# Minibinder mutations against bacterial 3-mercaptopyruvate sulfurtransferase

Target sequence: MPYAKPDALVSTAWLADHLDAPDVRVVDASWFFPQEGRDPRAEHAKLRIPGAVFFDIDEIADTTSHLPHMLPAPEKFSSRVRRLGLGDGVKIVVYDAIGLRSAARAWWMFRVFGHDDVAVLDGGLPKWLAEGRPVVEERPEPPRERHFTARVNNLLVKDRHQVARATGDGRTQLVDMRPADRFRGEAPEPRPGVRAGHVPGALNLPYTDLLDPMSGTVLDAERLEARILAAGIDPSKPVIAMCGSGVTAGMLALAMYLLGKRDVPVYDGSWADWGSDESLPIER

Starting binder: MEEFKKKLRDALIETSHAIKEAKGDEELEKKLKALLEALAEVYIKVLKAEREDLENEVSEIFDEYFPDELFDLLDLISGGFFEGFRRRRRRR

In silico complex, binder last:
């Protein structure tokens, strides 16, 4: 069965055929957990898909917030992506060095700020490299700037107060994309001052369950839906995605988009926000 | 067949609703979560099966994942649609 909305994914073959297209922009949104000990900007500079610009998830954020990876103001987002040559009228193709993880965050961010012509590279950099496709190892050249009009789509983001109300309405489904052991409070949280557990009534669907473990690509439509249903999610009812700090929650938004549910919001503060506030309830 | 897949999908959704309604009843909630897991495994295997092998595979899958207690819950959730896959009683 094909995806209901396949436009959010492109194959490595498609991108290889469109590397020189004047209306396509390639974005490296690589990001690593601190314990992985990797530097995404350094890796981008050493090896990237031809034409790729680096989208720095840590820098393109509200850096005045005490919380990690909070969405930047629309003006900051516009200013940063403009300097990367990412603007109105282009198709943006996002990849990351893991396969598909932080690329979904960047995909979601573009949609939040009103740019819907954005897709993720299915299988990411690992699949691209495994197929022997072209890469650039030379020093990157600055891109030509392009105007970006930021128009916030409030349907795609939720704050802690909206989540608190939604979990009490008997209808809205909060889905936590963290590993099951962190969800159950059986593994330590990486950030000091964050309690172990999950938001009461939340469902757990670790983001890696949405991917083919052999190829790193998104599961086909039937298997993708089977994973969502297996997590106890009713796709006909409202869904909010969350994770540890907001980076992997975009995976559920992407998966449900492919299945036809266009506007799944992300709780941007995620567990870093909820789990650090002792006045909020938790479960294990 | 497509009707069978649809009924499995419906059962998954109804089981997830039942889990939410069972909040506070730890024994029932545990049983319903076990049913959800069993249904998910069956659904995934049905999606993988080739047409000619489906009937034999489904029967074996139901025997593997659905002891009588879970099958009783499945019958309640599904209105009895899957009853024909239950292990038969011995003839008297």
């Amino acid at each position: 069965m094909p995806y209901a909305k396949p436009d959010a994914l492109v194959s490595t073959a498609w991108l290889a055929d469109h590397l020189d297209a004047p209306d396509v922009r390639v974005v490296d949104a690589s990001w690593f957990f601190p314990q992985e000990g990797r530097d995404p900007r350094a890796e981008h500079a050493k090896l990237r898909i031809p034409g790729a610009v680096f989208f720095d998830i840590d820098e393109i954020a509200d850096t005045t917030s005490h919380l990690p990876h909070m969405l930047p103001a629309p003006e900051k987002f516009s200013s940063r992506v403009r300097r990367l040559g990412l603007g109105d009228g282009v198709k943006i193709v996002v990849y990351d060095a893991i396969g598909l993880r932080s690329a979904a965050r960047a995909w979601w961010m573009f949609r939040v700020f009103g740019h819907d012509d954005v897709a993720v590279l299915d299988g990411g950099l690992p699949k691209w490299l495994a197929e022997g496709r072209p890469v650039v190892e030379e020093r990157p050249e600055p891109p030509r700037e392009r105007h970006f009009t930021a128009r916030v789509n409030n349907l795609l983001v939720k704050d802690r107060h909206q989540v608190a109300r939604a979990t009490g309405d008997g209808r809205t489904q909060l889905v936590d994309m963290r590993p099951a052991d962190r969800f159950r409070g059986e593994a330590p949280e990486p950030r000091p001052g964050v309690r172990a557990g999950h938001v009461p009534g939340a469902l757990n669907l670790p983001y890696t369950d949405l991917l083919d473990p052999m190829s790193g690509t998104v599961l086909d439509a039937e298997r993708l839906e089977a994973r969502i249903l297996a997590a106890g999610i009713d796709p006909s009812k409202p869904v909010i995605a969350m994770c540890g700090s907001g980076v992997t929650a975009g995976m559920l938004a992407l998966a449900m988009y492919l299945l036809g549910k266009r506007d799944v919001p992300v709780y941007d503060g995620s567990w870093a926000d909820w789990g650090s506030d002792e006045s909020l309830p938790i479960e294990r | 067949m497509e009707e069978f897949k649809k009924k499995l999908r419906d059962a998954l959704i109804e089981t997830s609703h039942a889990i939410k309604e069972a909040k506070g009843d730890e024994e029932l909630e545990k049983k319903l979560k076990a049913l959800l897991e069993a249904l998910a495994e069956v659904y995934i295997k049905v999606l993988k099966a080739e047409r000619e092998d489906l009937e034999n595979e489904v029967s074996e899958i139901f025997d593997e994942y659905f002891p009588d207690e879970l099958f009783d819950l499945l019958d309640l959730i599904s209105g009895g649609f899957f009853e024909g896959f239950r292990r038969r009683r011995r003839r008297r």

All structures and binding effects here are computed rather than measured, and may be mistaken.

## Trial 1: L12M + I13D + Y43H

In the starting design, the first parent, binder L12 and I13 rest against target L229, I13 also meets target D234, and binder Y43 covers target A226. Predicted affinity decreases sharply, and the variant cannot be placed reliably. An aspartate beside a leucine and another aspartate may be unfavorable, although no mutation is isolated.

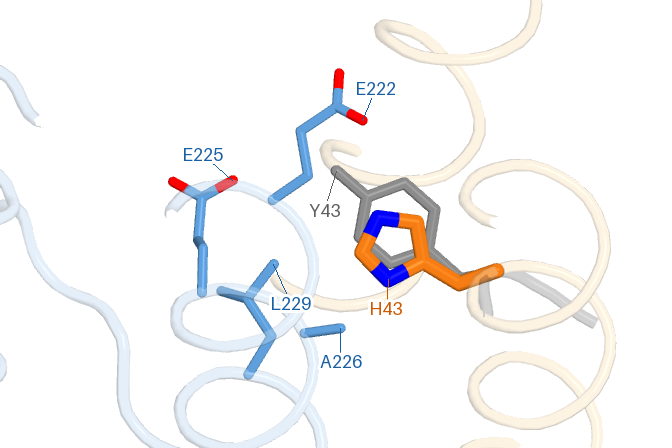
Y43H overlaid on the parent's pose near target E222, E225, A226 and L229, with the old side chain gray, the new one orange and target residues blue. Only one of the repeated predictions is pictured each time, with dashes for its possible hydrogen bonds; the text follows the consensus of the predictions, so the two can differ.

## Trial 2: L12W + H17K + Y43M

Binder L12 and Y43 contact target L229 and A226, respectively, while binder H17 hydrogen-bonds to target D234. The combination is expected to hurt greatly. No dependable binding mode emerges, perhaps partly because tryptophan needs much more room than leucine.

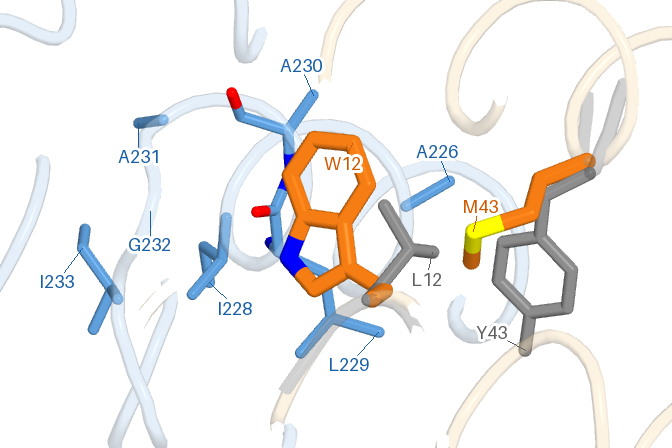
L12W and Y43M overlaid on the parent's pose near target A226, L229 and A230.

## Trial 3: H17L

This mutation replaces the binder histidine that hydrogen-bonds to target D234. On its own, it causes a large decrease in predicted affinity. The pose becomes uncertain, plausibly because leucine offers the carboxylate no polar partner.

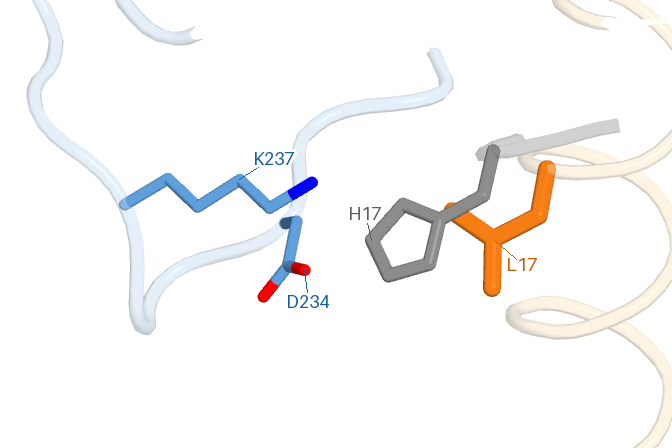
H17L beside target D234 and K237.

## Trial 4: L12Y + S16T + K20E

Along binder helix 1, L12 touches target L229, S16 lies against target G232, and K20 hydrogen-bonds to target Q173. Predicted affinity decreases steeply. With no trustworthy pose, the effects of added bulk and charge reversal cannot be separated.

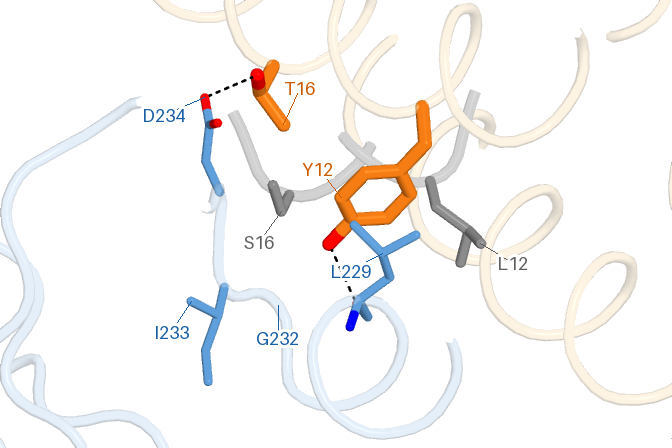
L12Y and S16T near target L229, G232, I233 and D234.

## Trial 5: Y43S + L47Y + K48R

On binder helix 2, Y43 meets target A226, L47 leans on target E222, and K48 grazes target R223. These mutations are expected to hurt considerably, and the binder's placement is unresolved. Serine probably leaves bare the surface that the tyrosine ring covered, though the other changes may contribute.

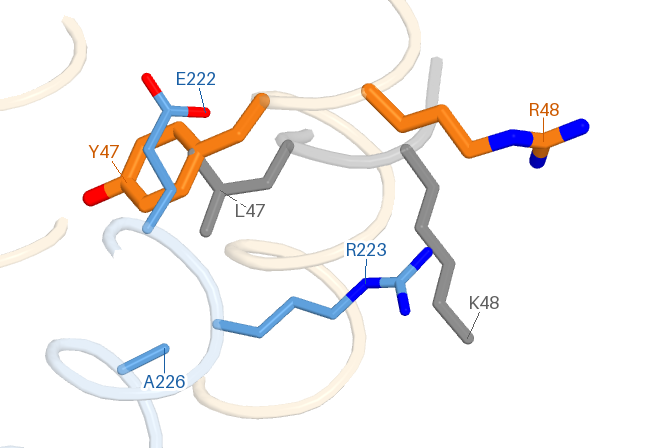
L47Y and K48R near target E222, R223 and A226.

## Trial 6: R9Q + A40D + K48E

Binder R9 lies along target L229 and E225, forming a salt bridge with the latter. Binder A40 touches target A230, and binder K48 brushes target R223. A large decrease in predicted affinity follows, without a credible pose. Each mutation makes the binder more negative, which may suit a helix bearing target E222 and E225 poorly.

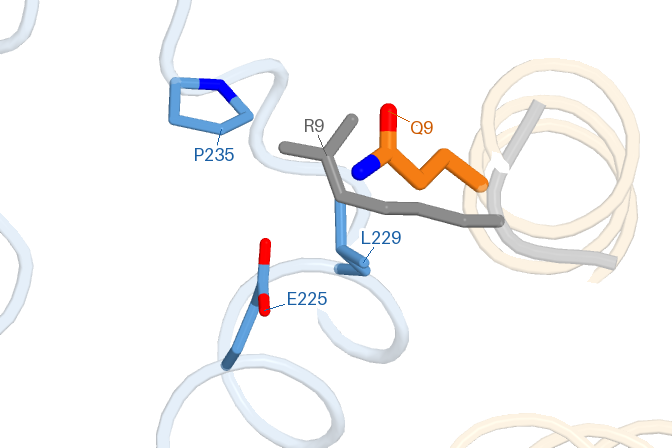
R9Q near target E225, L229 and P235.

## Trial 7: I13L + K20I + Y43A

Binder I13 contacts target L229 and D234, binder K20 hydrogen-bonds to target Q173, and binder Y43 covers target A226. The set is expected to hurt badly. Its geometry is uncertain, but losing both the lysine's amine and the tyrosine's ring could matter more than the conservative leucine substitution.

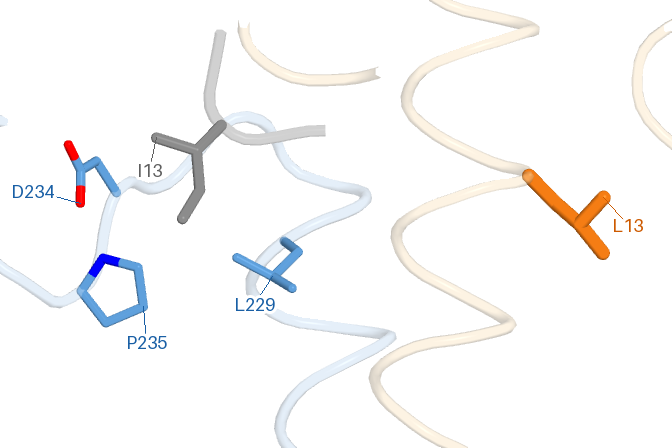
I13L overlaid on the parent's pose near target L229, D234 and P235.

## Trial 8: I13V + L36F + Y43M

Binder I13 sits against target L229 and D234, and binder Y43 against target A226. Binder L36 only skims target L229, A230 and G232. Predicted affinity decreases greatly, and no convincing complex forms. All the replacements are hydrophobic, suggesting that shape matters here as well as nonpolar character.

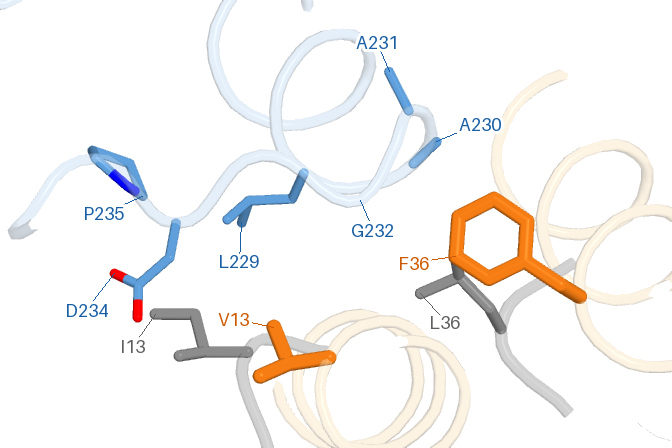
I13V and L36F near target L229, A230, G232 and D234.

## Trial 9: L36A

Binder L36, in marginal contact with target L229, A230 and G232, is shortened to alanine. The mutation is expected to hurt, and the pose loses its definition. Such light contacts hardly explain this; the leucine may also brace the binder's own helices.

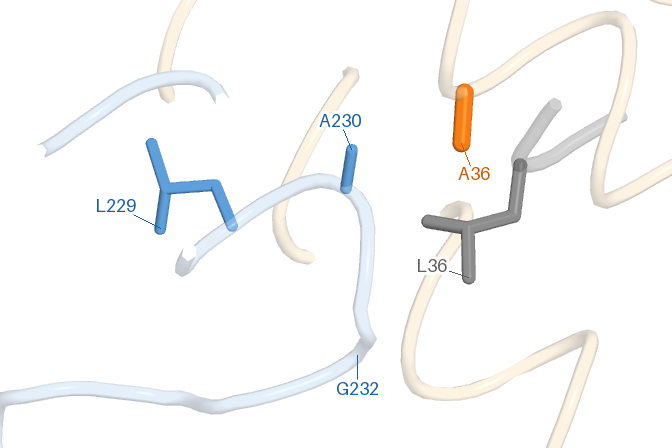
L36A near target L229, A230 and G232.

## Trial 10: L12Y

Binder L12, which rests on target L229, now becomes tyrosine alone. Predicted affinity decreases sharply, with no reliable placement. A rigid ring with a polar tip probably fits this nonpolar site poorly, which could suffice to explain trial 4.

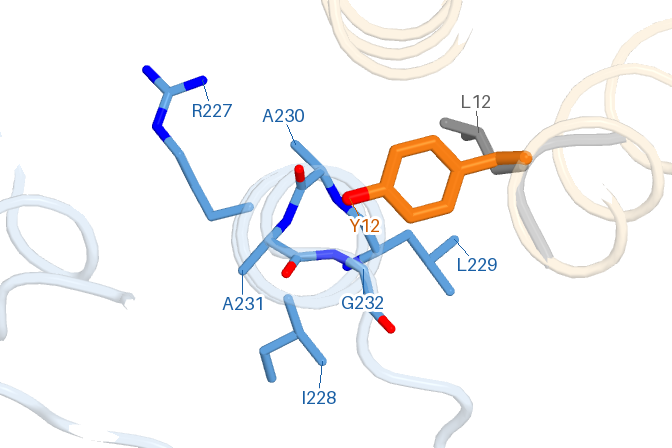
L12Y overlaid on the parent's pose near target I228, L229 and A230.

## Trial 11: K20A + L36F + Y43Q

Binder K20 hydrogen-bonds to target Q173, binder L36 lightly touches target L229, A230 and G232, and binder Y43 lies over target A226. Together the mutations are expected to hurt substantially. The binding mode is unclear, and the shared L36F and loss of Y43 make either a possible common cause with trial 8.

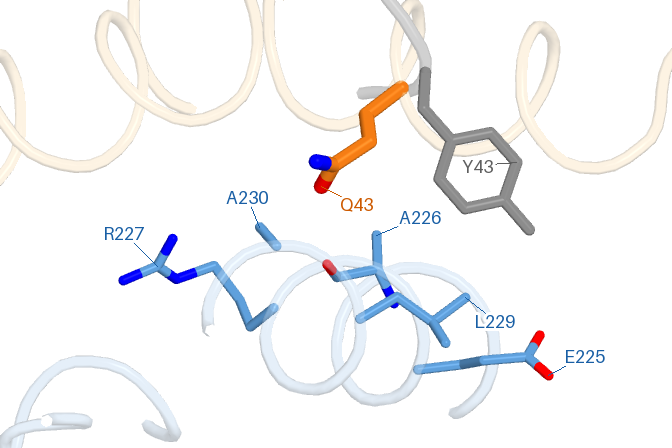
Y43Q near target E225, A226, L229 and A230.

## Trial 12: R9V + I13Y + S16Y

Binder R9 pairs with target E225 and touches target L229, binder I13 meets target L229 and D234, and binder S16 abuts target G232. The result is a large decrease in predicted affinity and an unsettled pose. The tyrosines may crowd the target loop, while valine cannot form the salt bridge.

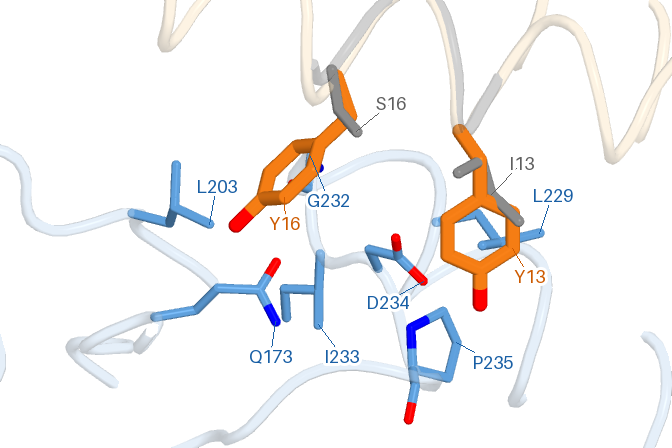
I13Y and S16Y overlaid on the parent's pose near target L229, G232, I233 and D234.

## Trial 13: A40Q

Binder A40, on helix 2, touches target A230. Its replacement by glutamine is expected to help greatly, and the variant becomes the parent.

Q40 contacts target A226 and A230 and hydrogen-bonds to target R227. The pose shifts: binder L12 gains target A230, and binder I13 gains target G232 and I233. Binder R9 loses its contact and salt bridge with target E225, and binder S16 its packing against target G232. Glutamine seems long enough to cover the alanines while bringing a neutral amide to the arginine. The aspartate in trial 6 is shorter and charged, but is not tested alone.

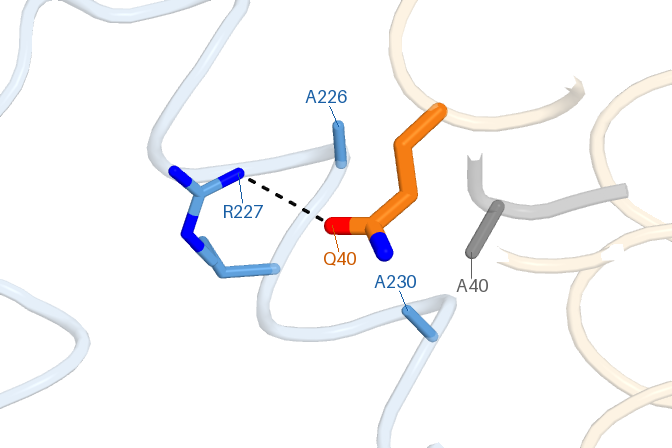
A40Q near target A226, R227 and A230.

## Trial 14: S16N + I44V + E50D

In the new parent, binder S16 hydrogen-bonds to the backbone of target A230 and G232, and binder I44 contacts target E222, R223 and A226. Binder E50, in a loop, has no lasting target contact. Predicted affinity increases, and all three mutations are carried forward.

N16 keeps the backbone hydrogen bond to target A230, gives up that to G232, and nestles against A230, A231 and G232. V44 retains target E222 and R223 but not A226, while D50 stays clear. Binder K20 loses a hydrogen bond to the backbone of target A202. Asparagine's fit at the end of the target helix is a plausible, though unisolated, cause.

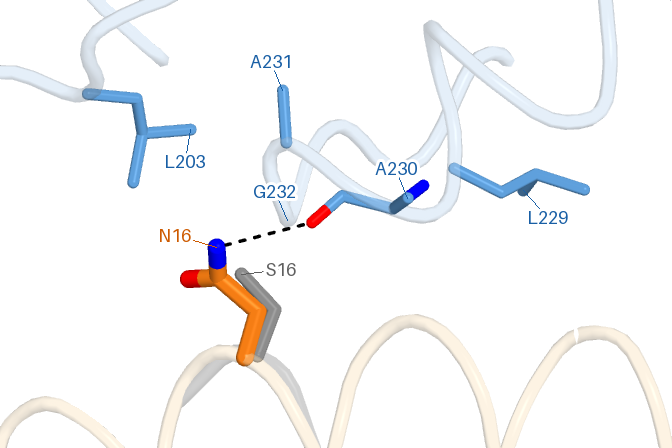
S16N near target L229, A230, A231 and G232.

## Trial 15: L12F

Binder L12 now lies against target L229 and A230. Phenylalanine here is expected to hurt, so the parent is retained. F12 keeps those contacts, but neighboring binder I13 loses target L229, G232 and I233. The ring may prop helix 1 away from the target, consistent with the earlier aromatic replacements.

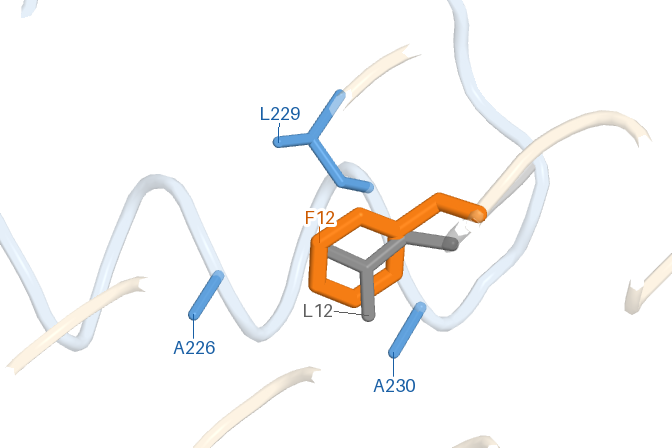
L12F near target A226, L229 and A230.

## Trial 16: Y43M + V44W + L47N

Binder Y43 hydrogen-bonds to target E225 and contacts E225, A226 and L229. Binder V44 touches target E222 and R223, and binder L47 touches E222. Predicted affinity decreases steeply, leaving no secure pose. Methionine lacks tyrosine's hydroxyl, tryptophan may crowd the interface, and asparagine offers less nonpolar surface; any could contribute.

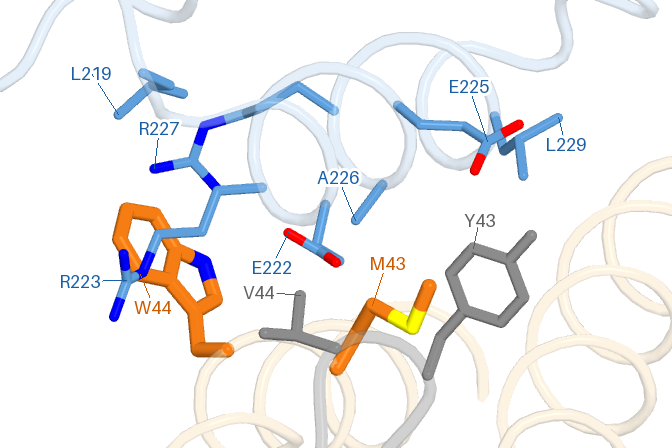
Y43M and V44W near target E222, R223, E225, A226 and L229.

## Final design

The best design, from trial 14, carries S16N + A40Q + I44V + E50D. Its predicted affinity is far higher than the starting binder's, and its interface is modelled with confidence.

Final sequence: MEEFKKKLRDALIETNHAIKEAKGDEELEKKLKALLEALQEVYVKVLKADREDLENEVSEIFDEYFPDELFDLLDLISGGFFEGFRRRRRRR

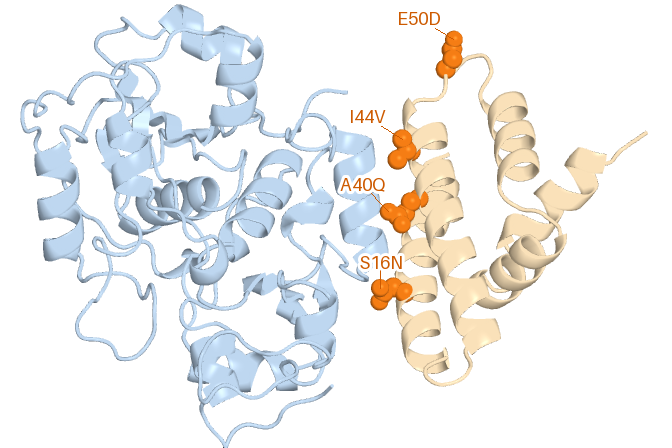
The final complex, with the target pale blue, the binder pale orange and side chains that differ from the start as orange spheres.

## What the predictions favor

The predictions favor two binder helices covering the target's E222–A231 helix and the following loop. Binder L12, I13 and L36 supply aliphatic side chains around target L229, A230 and that loop, with binder R9 also lying against L229. Glutamine at binder position 40, bridging the target alanines and R227, is the only individually demonstrated predicted gain.

A compact polar residue at binder position 16 suits the exposed target backbone. Binder Y43 provides a ring for target A226 and L229 and a hydroxyl for E225; every variant replacing it fares much worse, though always with other mutations. Binder V44 and L47 give modest nonpolar cover near target E222, while binder E41 and K48 form salt bridges with target R223 and D220, respectively.

The predictions argue against aromatics at binder position 12, alanine at 36 and leucine at 17, although H17 is not among the final contacts. More tentatively, they disfavor aspartate at 13 and large rings at 13, 16 and 44.